Student: The target is a non-canonical purine NTP pyrophosphatase of the RdgB/HAM1 family from Nitrospina sp., and the binder is a nanobody, numbered sequentially along its chain.

Target: MLDQFKFVTGNPNKAREVGEILNLPIDFVQVADLFEVQSPDLDVVVRHKAQQAYESLQYPVMVEDSGLLFHAWNGLPGALVKWFEESVGCEGMLKMMEGFVERGATAMCYFAVYDGCNMKIARGQVRGTLSNRMRGKNGFGWDVIFIPEGHEKTYGELSSKDKNTISHRRRALEELKLILK

Starting design: DVQLVESGGGLVQAGGSLRLSCAASGFTFSKSFMYWGRQAPGKGREWVSGITLSGGFKAYASSVKGRFTISRDNAKNTLYLQMNNLKPEDTALYYCVKSDIFVGRNTFSDSFPDYWGQGTQVTVSS

Computed backbone of the complex, before any changes:
């Protein structure tokens, strides 16, 4: 199913999680100097990334973009969350939230597949809340501050197996399976 | 012009160790994926190991995993291969390889467009 695509990602953790979810070894490809659009909107980012990856490889691609949407910030940082992680860290993001009563957040994952002619988008999201402090040692990125709805633990406190049964990435992959049928 | 100069090869007895180096110039080393390849006598070129831009991810052929360690020093524009517990089957001409594409699998499936050095000979005697 996905073996017809090259999975282009700068983050090996994303490829590892995809492989764990699908219970298959998943290759990834990185392209040096791949041009990427910067936007809070995952749809804009993932579509452009798919086009650029295809142009570079001249072969069908799959790409991914993930984001964390703070409800109090009207969906920011969204796809720009990596900039916040690198600039202020998870601790900094939580400190910036101290002035807000609303602590709802949504984790989002978009996959795009593109063969040069047709682009298809699969989406997954998980509603939840921001924790009061960083918790957990598992996962990557902002996993230590995101508590998925229906759970008391952050993604960072869940095992990889438990995270992968409920995550935004799993939900996006399930949709991708349906649209690739 | 891209230049890749390998060194550190030689004759070693089985079970021994060697450290290969590759001095790189003519491009931005820190923005290039790097690989080691090898070619045994009478055989095609074989992918050995690869490393991402920062060194945050490293991949190895199954035949060398656990014995070989790839590393890079972006400040010195140098790629390394530490080879331990060498076997006669490791005898080959070892190449430093530059690429704009990194493949997580143990292959050169997209050998487009790769630059290869001249190689350094490693000979493992039994």
């Amino acid at each position: 199913m996905l073996d017809q695509f090259k999975f282009v990602t700068g983050n090996p953790n994303k490829a590892r999680e995809v492989g764990e979810i699908l219970n298959l070894p998943i290759d990834f490809v990185q392209v040096a100097d791949l041009f990427e659009v910067q936007s809070p909107d995952l749809d804009v980012v993932v579509r452009h990334k798919a086009q650029q990856a295809y142009e570079s490889l001249q072969y069908p691609v799959m790409v991914e973009d993930s984001g964390l949407l703070f409800h109090a910030w009207n969906g920011l940082p969204g796809a720009l969350v990596k900039w916040f992680e690198e600039s202020v860290g998870c601790e900094g993001m939580l400190k910036m939230m101290e002035g807000f009563v609303e602590r709802g957040a949504t984790a989002m994952c978009y996959f795009a597949v593109y063969d040069g002619c047709n682009m298809k988008i699969a989406r997954g999201q998980v509603r939840g809340t921001l924790s009061n402090r960083m918790r957990g040692k598992n996962g990557f990125g902002w996993d230590v501050i995101f508590i998925p709805e229906g759970h008391e633990k952050t993604y960072g406190e869940l095992s990889s197996k438990d995270k992968n049964t409920i995550s935004h990435r799993r939900r996006a992959l399930e949709e991708l399976k349906l649209i690739l049928k | 012009d891209v230049q890749l100069v390998e060194s550190g090869g030689g004759l070693v007895q089985a079970g021994g160790s060697l450290r290969l180096s590759c001095a790189a110039s003519g491009f931005t080393f820190s923005k290039s994926f790097m690989y080691w390849g090898r070619q045994a006598p009478g055989k095609g070129r074989e992918w050995v190991s690869g490393i991402t831009l920062s060194g945050g991810f490293k991949a190895y052929a199954s035949s060398v995993k656990g014995r070989f360690t790839i590393s890079r020093d972006n400040a010195k524009n140098t790629l390394y291969l530490q080879m331990n517990n060498l076997k006669p089957e490791d005898t080959a001409l070892y190449y430093c390889v530059k690429s704009d594409i990194f493949v997580g699998r143990n292959t050169f499936s997209d050998s487009f467009p790769d630059y290869w050095g001249q190689g350094t000979q490693v000979t493992v005697s039994s």

How does it sit?

Tutor: It has no reliably predicted position on the target. All structures and outcomes here are computed, by comparing modelled interfaces, and none is measured.

Student: The opening round is F57L, in the binder's CDR2. What happens?

Tutor: Phe57 has no dependable contacts yet. With leucine, predicted binding is reduced. The placement stays uncertain, so contacts offer no explanation.

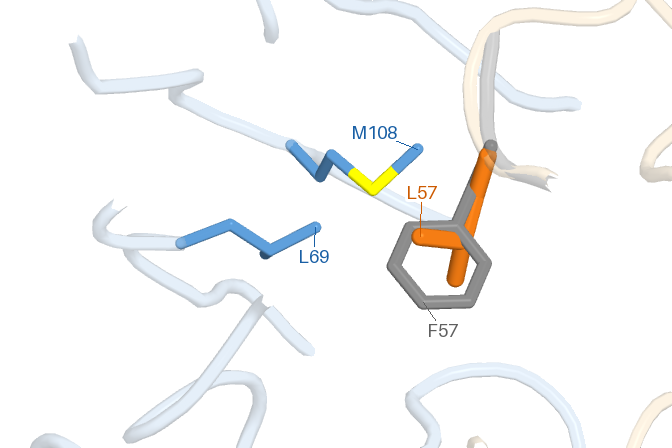
F57L near target Leu69 and Met108, with the old binder laid onto the new pose, the old side chain gray, the new one orange and target residues blue. Dashes in these pictures mark polar contacts in a single prediction; only those that persist from model to model count as bonds in the text.

Student: What about I101F, in CDR3?

Tutor: Ile101 also lacks established partners. The variant is a poorer predicted binder, again without a clear placement, so the starting design remains the current lead.

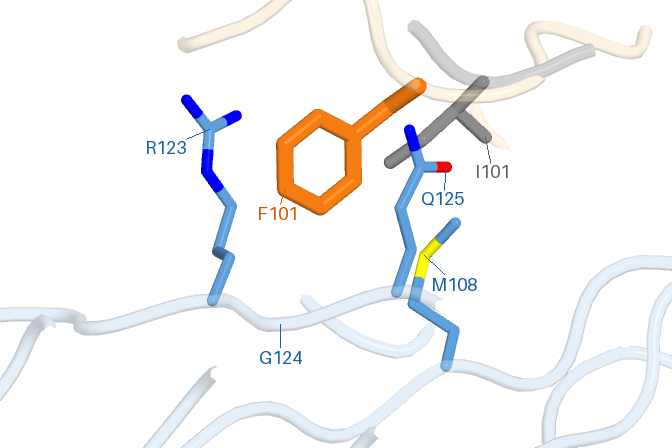
I101F near target Met108, Arg123 and Gln125, with the old binder laid onto the new pose.

Student: And D100N, next door?

Tutor: Asp100 has no settled contacts either. Predicted binding is improved, and this becomes the current lead. A pose emerges in which Asn100 rests against target Ala32, with a hydrogen bond between their backbones. Removing a negative charge near target Asp33 may ease the approach.

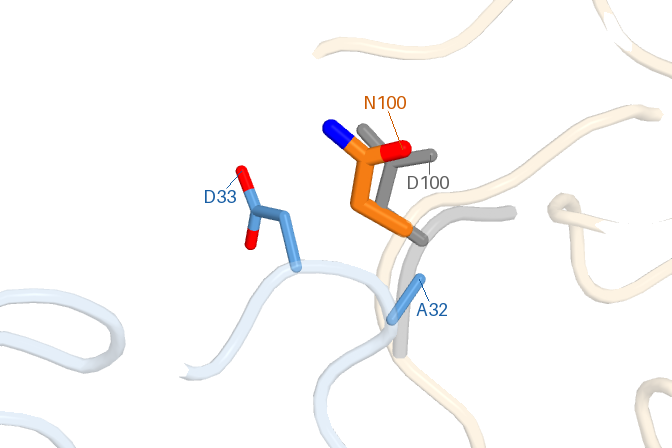
D100N beside target Ala32 and Asp33.

Student: What does F33Q do in CDR1?

Tutor: In the current lead, binder Phe33 lies against target Gln30, Val31 and Ala32, where a strand runs into a loop. Glutamine is expected to reduce affinity greatly. The pose becomes uncertain, probably because a flexible polar chain cannot replace the ring's broad surface.

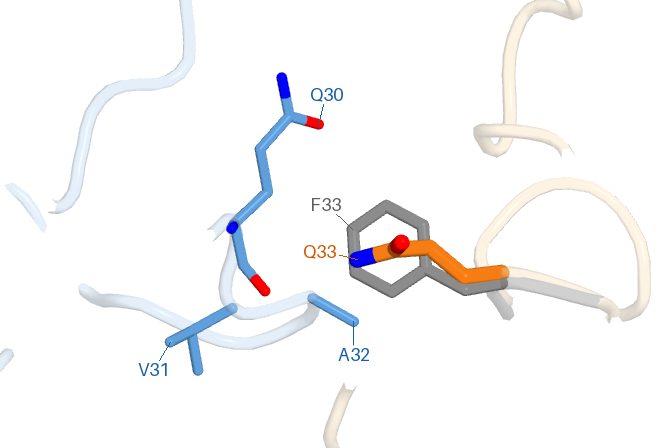
F33Q laid onto the earlier pose, beside target Gln30, Val31 and Ala32.

Student: How about G104L, in CDR3?

Tutor: Gly104 hydrogen bonds through its backbone to target Asp27 and to the backbone of target Phe28. Leucine makes a poorer predicted binder, with no reliable placement. A bulky side chain may crowd a spot where the chains run close.

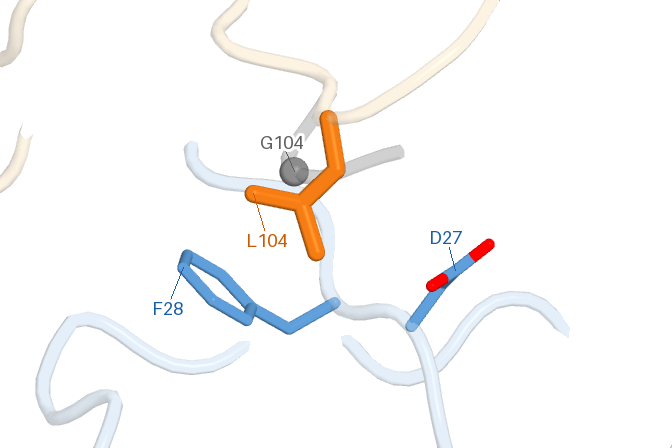
G104L beside target Asp27 and Phe28.

Student: Back in CDR2, what comes of F57M?

Tutor: Phe57 now nestles against the target's helical Pro12 and loop residue Phe28. Predicted binding is sharply reduced, and the pose is no longer clear. Methionine is hydrophobic, but those two rings may prefer a flat aromatic partner.

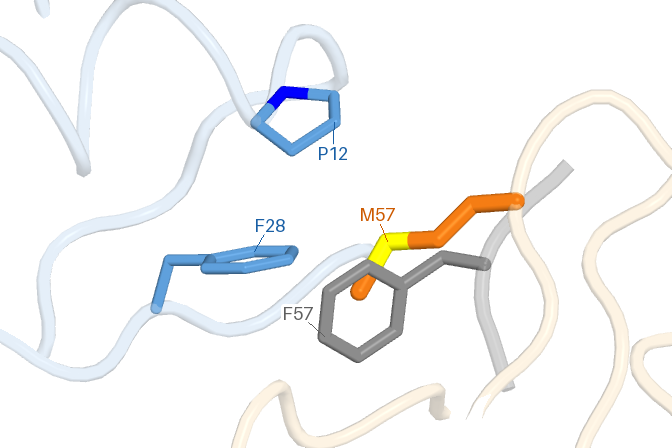
F57M beside target Pro12 and Phe28.

Student: And I101E?

Tutor: Ile101 touches Leu57, on a target helix. Glutamate gives a far poorer predicted binder that finds no convincing position. Putting a charge against leucine likely costs hydration without offering a partner in return.

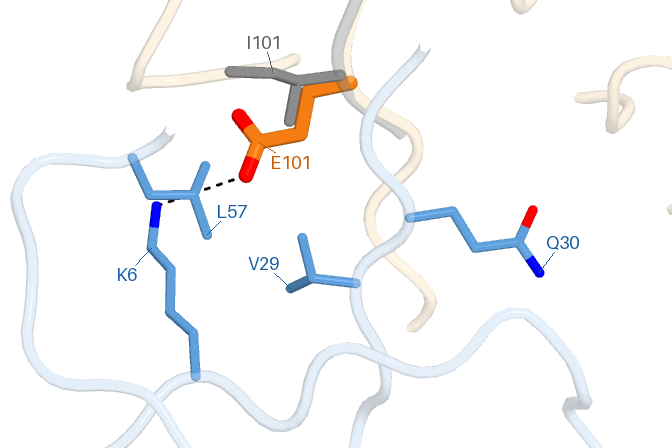
I101E among target Lys6, Val29, Gln30 and Leu57.

Student: What if binder Phe33 gains a hydroxyl, with F33Y?

Tutor: The phenylalanine covers target Gln30 through Ala32. The change is expected to reduce affinity. Tyrosine keeps all that packing and adds a hydrogen bond to Gln30, so the contacts alone don't explain the loss. Perhaps the bond fails to repay the hydroxyl's lost contact with water.

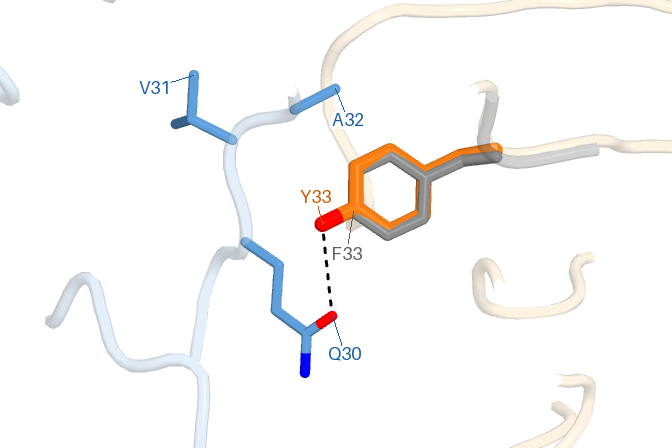
F33Y beside target Gln30, Val31 and Ala32.

Student: What does R105S do in CDR3?

Tutor: Arg105 leans on target Asp27 and hydrogen bonds to it through the backbone. Serine gives a better predicted binder, so the current lead now carries D100N and R105S. The backbone bond stays, and the hydroxyl adds another to Asp27. Arginine makes no salt bridge here, and a short donor may simply reach the carboxylate more easily.

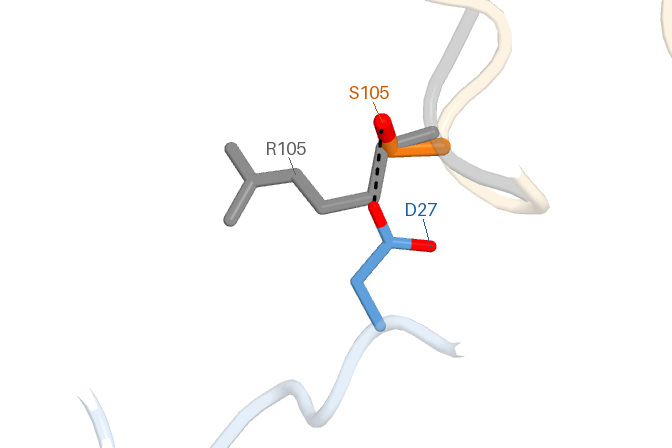
R105S beside target Asp27.

Student: How does F33S fare?

Tutor: It removes the ring lying over target Gln30, Val31 and Ala32. Predicted binding is greatly reduced, and no trustworthy pose remains. Serine is presumably too small to cover that stretch.

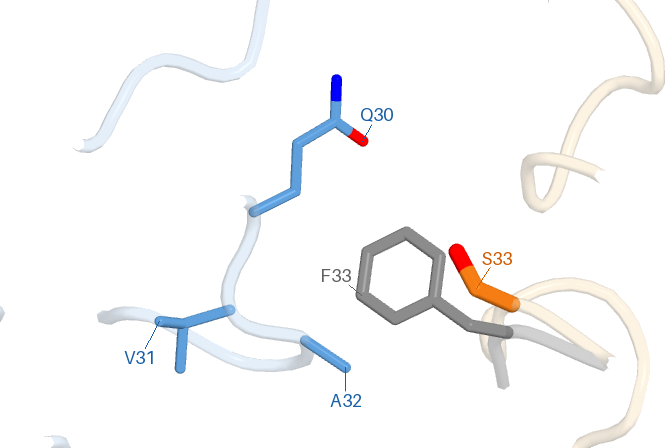
F33S laid onto the earlier pose, beside target Gln30, Val31 and Ala32.

Student: And N100L?

Tutor: Asn100 has its packing and backbone bond with target Ala32. Leucine is expected to reduce affinity substantially. It preserves both contacts, but neighbouring Ile101 loses touch with target Leu57, suggesting a shift in the loop. Since leucine is also uncharged, removing aspartate's charge seems to be only part of what asparagine offers.

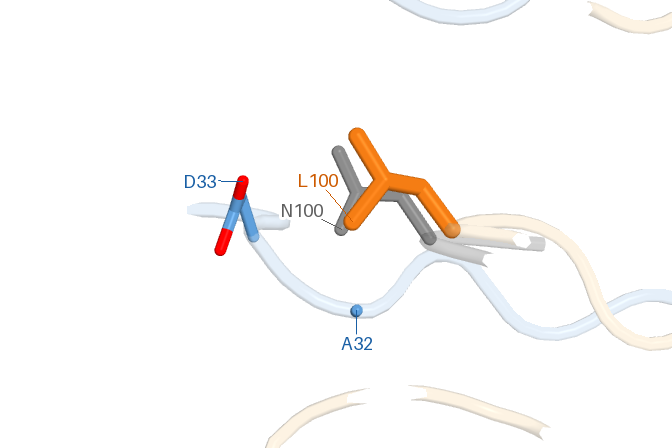
N100L beside target Ala32 and Asp33.

Student: What about I101Q?

Tutor: Ile101 still meets target Leu57. The variant is a much poorer predicted binder, and its placement is unresolved. Even a neutral polar group appears ill suited to that greasy contact.

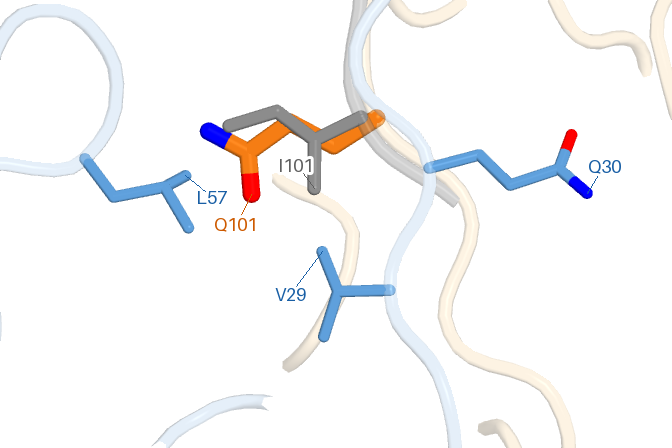
I101Q near target Val29, Gln30 and Leu57.

Student: What happens with G104S?

Tutor: Gly104 makes its backbone bonds to target Asp27 and Phe28. Serine is expected to enhance affinity, and joins D100N and R105S in the current lead. It keeps the backbone pairing with Phe28, packs against that residue and adds a side-chain hydrogen bond to its backbone. Positions 104 and 105 both lose their backbone bonds to Asp27, but the closer grip on Phe28 apparently outweighs that.

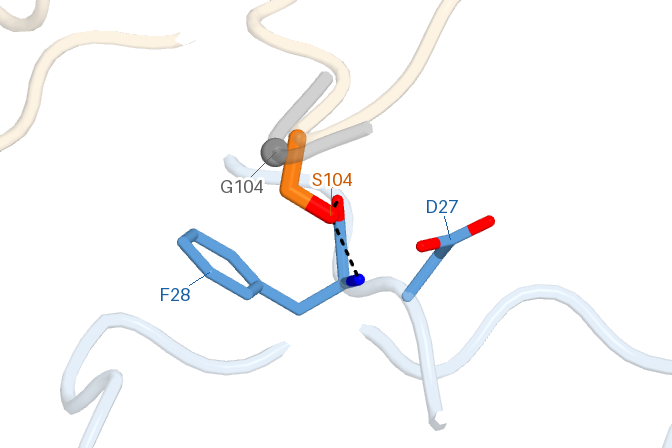
G104S beside target Asp27 and Phe28.

Student: How does F57M behave in this new background?

Tutor: Phe57 still sits against target Pro12 and Phe28. Predicted binding is again strongly reduced. This time the pose holds and methionine reaches both partners, which suggests that a rigid ring fits them better than a flexible chain.

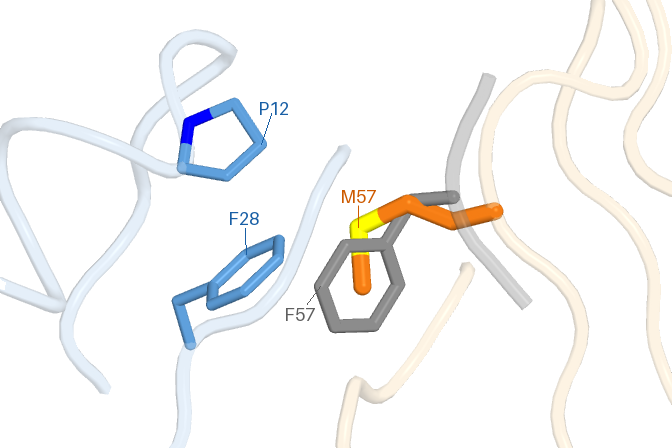
F57M next to target Pro12 and Phe28.

Student: And S104R?

Tutor: Ser104 holds target Phe28 by packing and hydrogen bonds. Arginine makes a far poorer predicted binder, with no dependable pose. Although acidic Asp27 is nearby on the target, the long side chain probably lacks room, as leucine seems to.

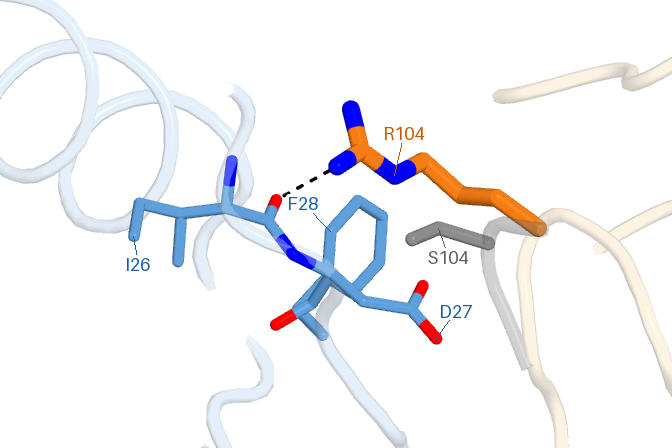
S104R near target Ile26, Asp27 and Phe28.

Student: What does I101Q do with Ser104 present?

Tutor: The isoleucine's partner remains target Leu57. Predicted binding is reduced, though less severely than before. Glutamine now keeps the contact, but its amide is likely a worse match for leucine than a hydrocarbon is.

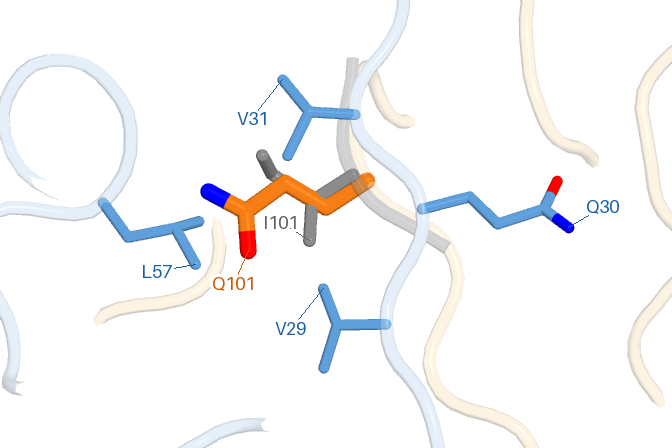
I101Q near target Val29, Gln30, Val31 and Leu57.

Student: What about S104T?

Tutor: Ser104 bonds to the backbone of target Phe28 through both its hydroxyl and its own backbone. The change is expected to reduce affinity markedly. Threonine keeps the hydroxyl bond and packing, and gains a bond to Asp27. Binder Phe102 and Val103 also gain packing against target Gln30 and Val29, respectively. Yet the backbone pairing with Phe28 disappears. The extra methyl may push the loop out of alignment, a cost the added contacts don't seem to repay.

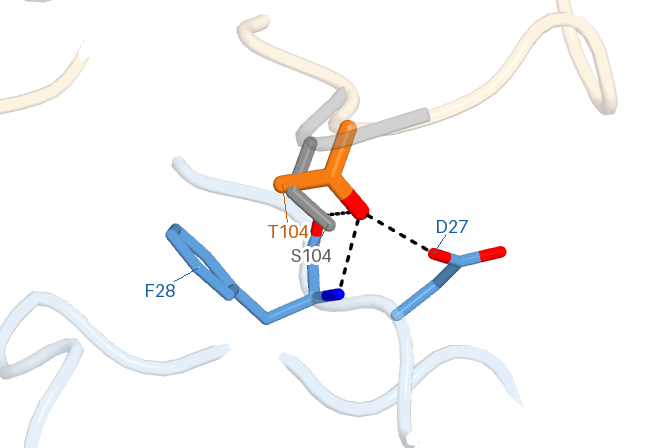
S104T beside target Asp27 and Phe28.

Student: And I101W?

Tutor: It replaces the isoleucine touching target Leu57 with a large aromatic. Predicted binding is heavily reduced, and the pose becomes uncertain. Together with the phenylalanine result, this suggests that size and shape matter here as well as hydrophobicity.

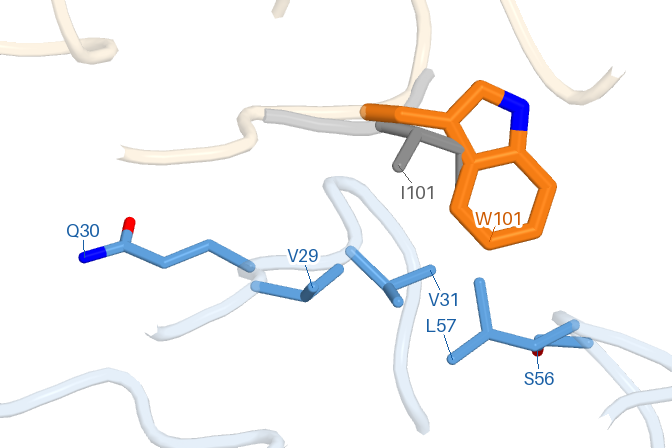
I101W near target Val29, Gln30, Val31, Ser56 and Leu57.

Student: Which design comes out best overall?

Tutor: The one carrying D100N, G104S and R105S. It is a far better predicted binder than the start, although its modelled interface is only moderately confident.

Final design: DVQLVESGGGLVQAGGSLRLSCAASGFTFSKSFMYWGRQAPGKGREWVSGITLSGGFKAYASSVKGRFTISRDNAKNTLYLQMNNLKPEDTALYYCVKSNIFVSSNTFSDSFPDYWGQGTQVTVSS

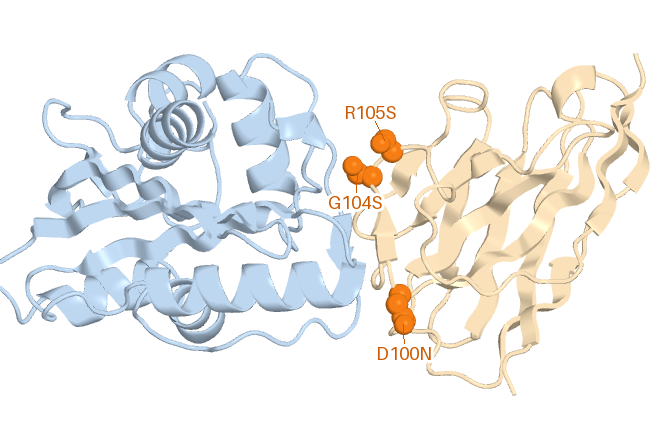
The whole final complex, with the target pale blue, the binder pale orange and the side chains that differ from the start as orange spheres.

Student: So what does this target want from a binder?

Tutor: The predictions favor a CDR3 running along target Asp27 to Ala32, with backbone hydrogen bonds from binder Asn100 to Ala32, Phe102 to Gln30 and Ser104 to Phe28. They favor a neutral polar amide at binder position 100, and small serines at 104 and 105, whose hydroxyls reach the Phe28 backbone and Asp27.

Around these, they favor hydrophobic packing: binder Phe33 over Gln30 to Ala32, Phe57 against Pro12 and Phe28, and compact Ile101 against Leu57. Binder Phe102 also packs against Phe28, and Asp110 forms a salt bridge with target Lys6, though no round tests either position.

The predictions argue against replacing the phenylalanines at binder positions 33 and 57, against aspartate or leucine at 100, against polar, charged or aromatic residues at 101, and against anything larger than serine at 104.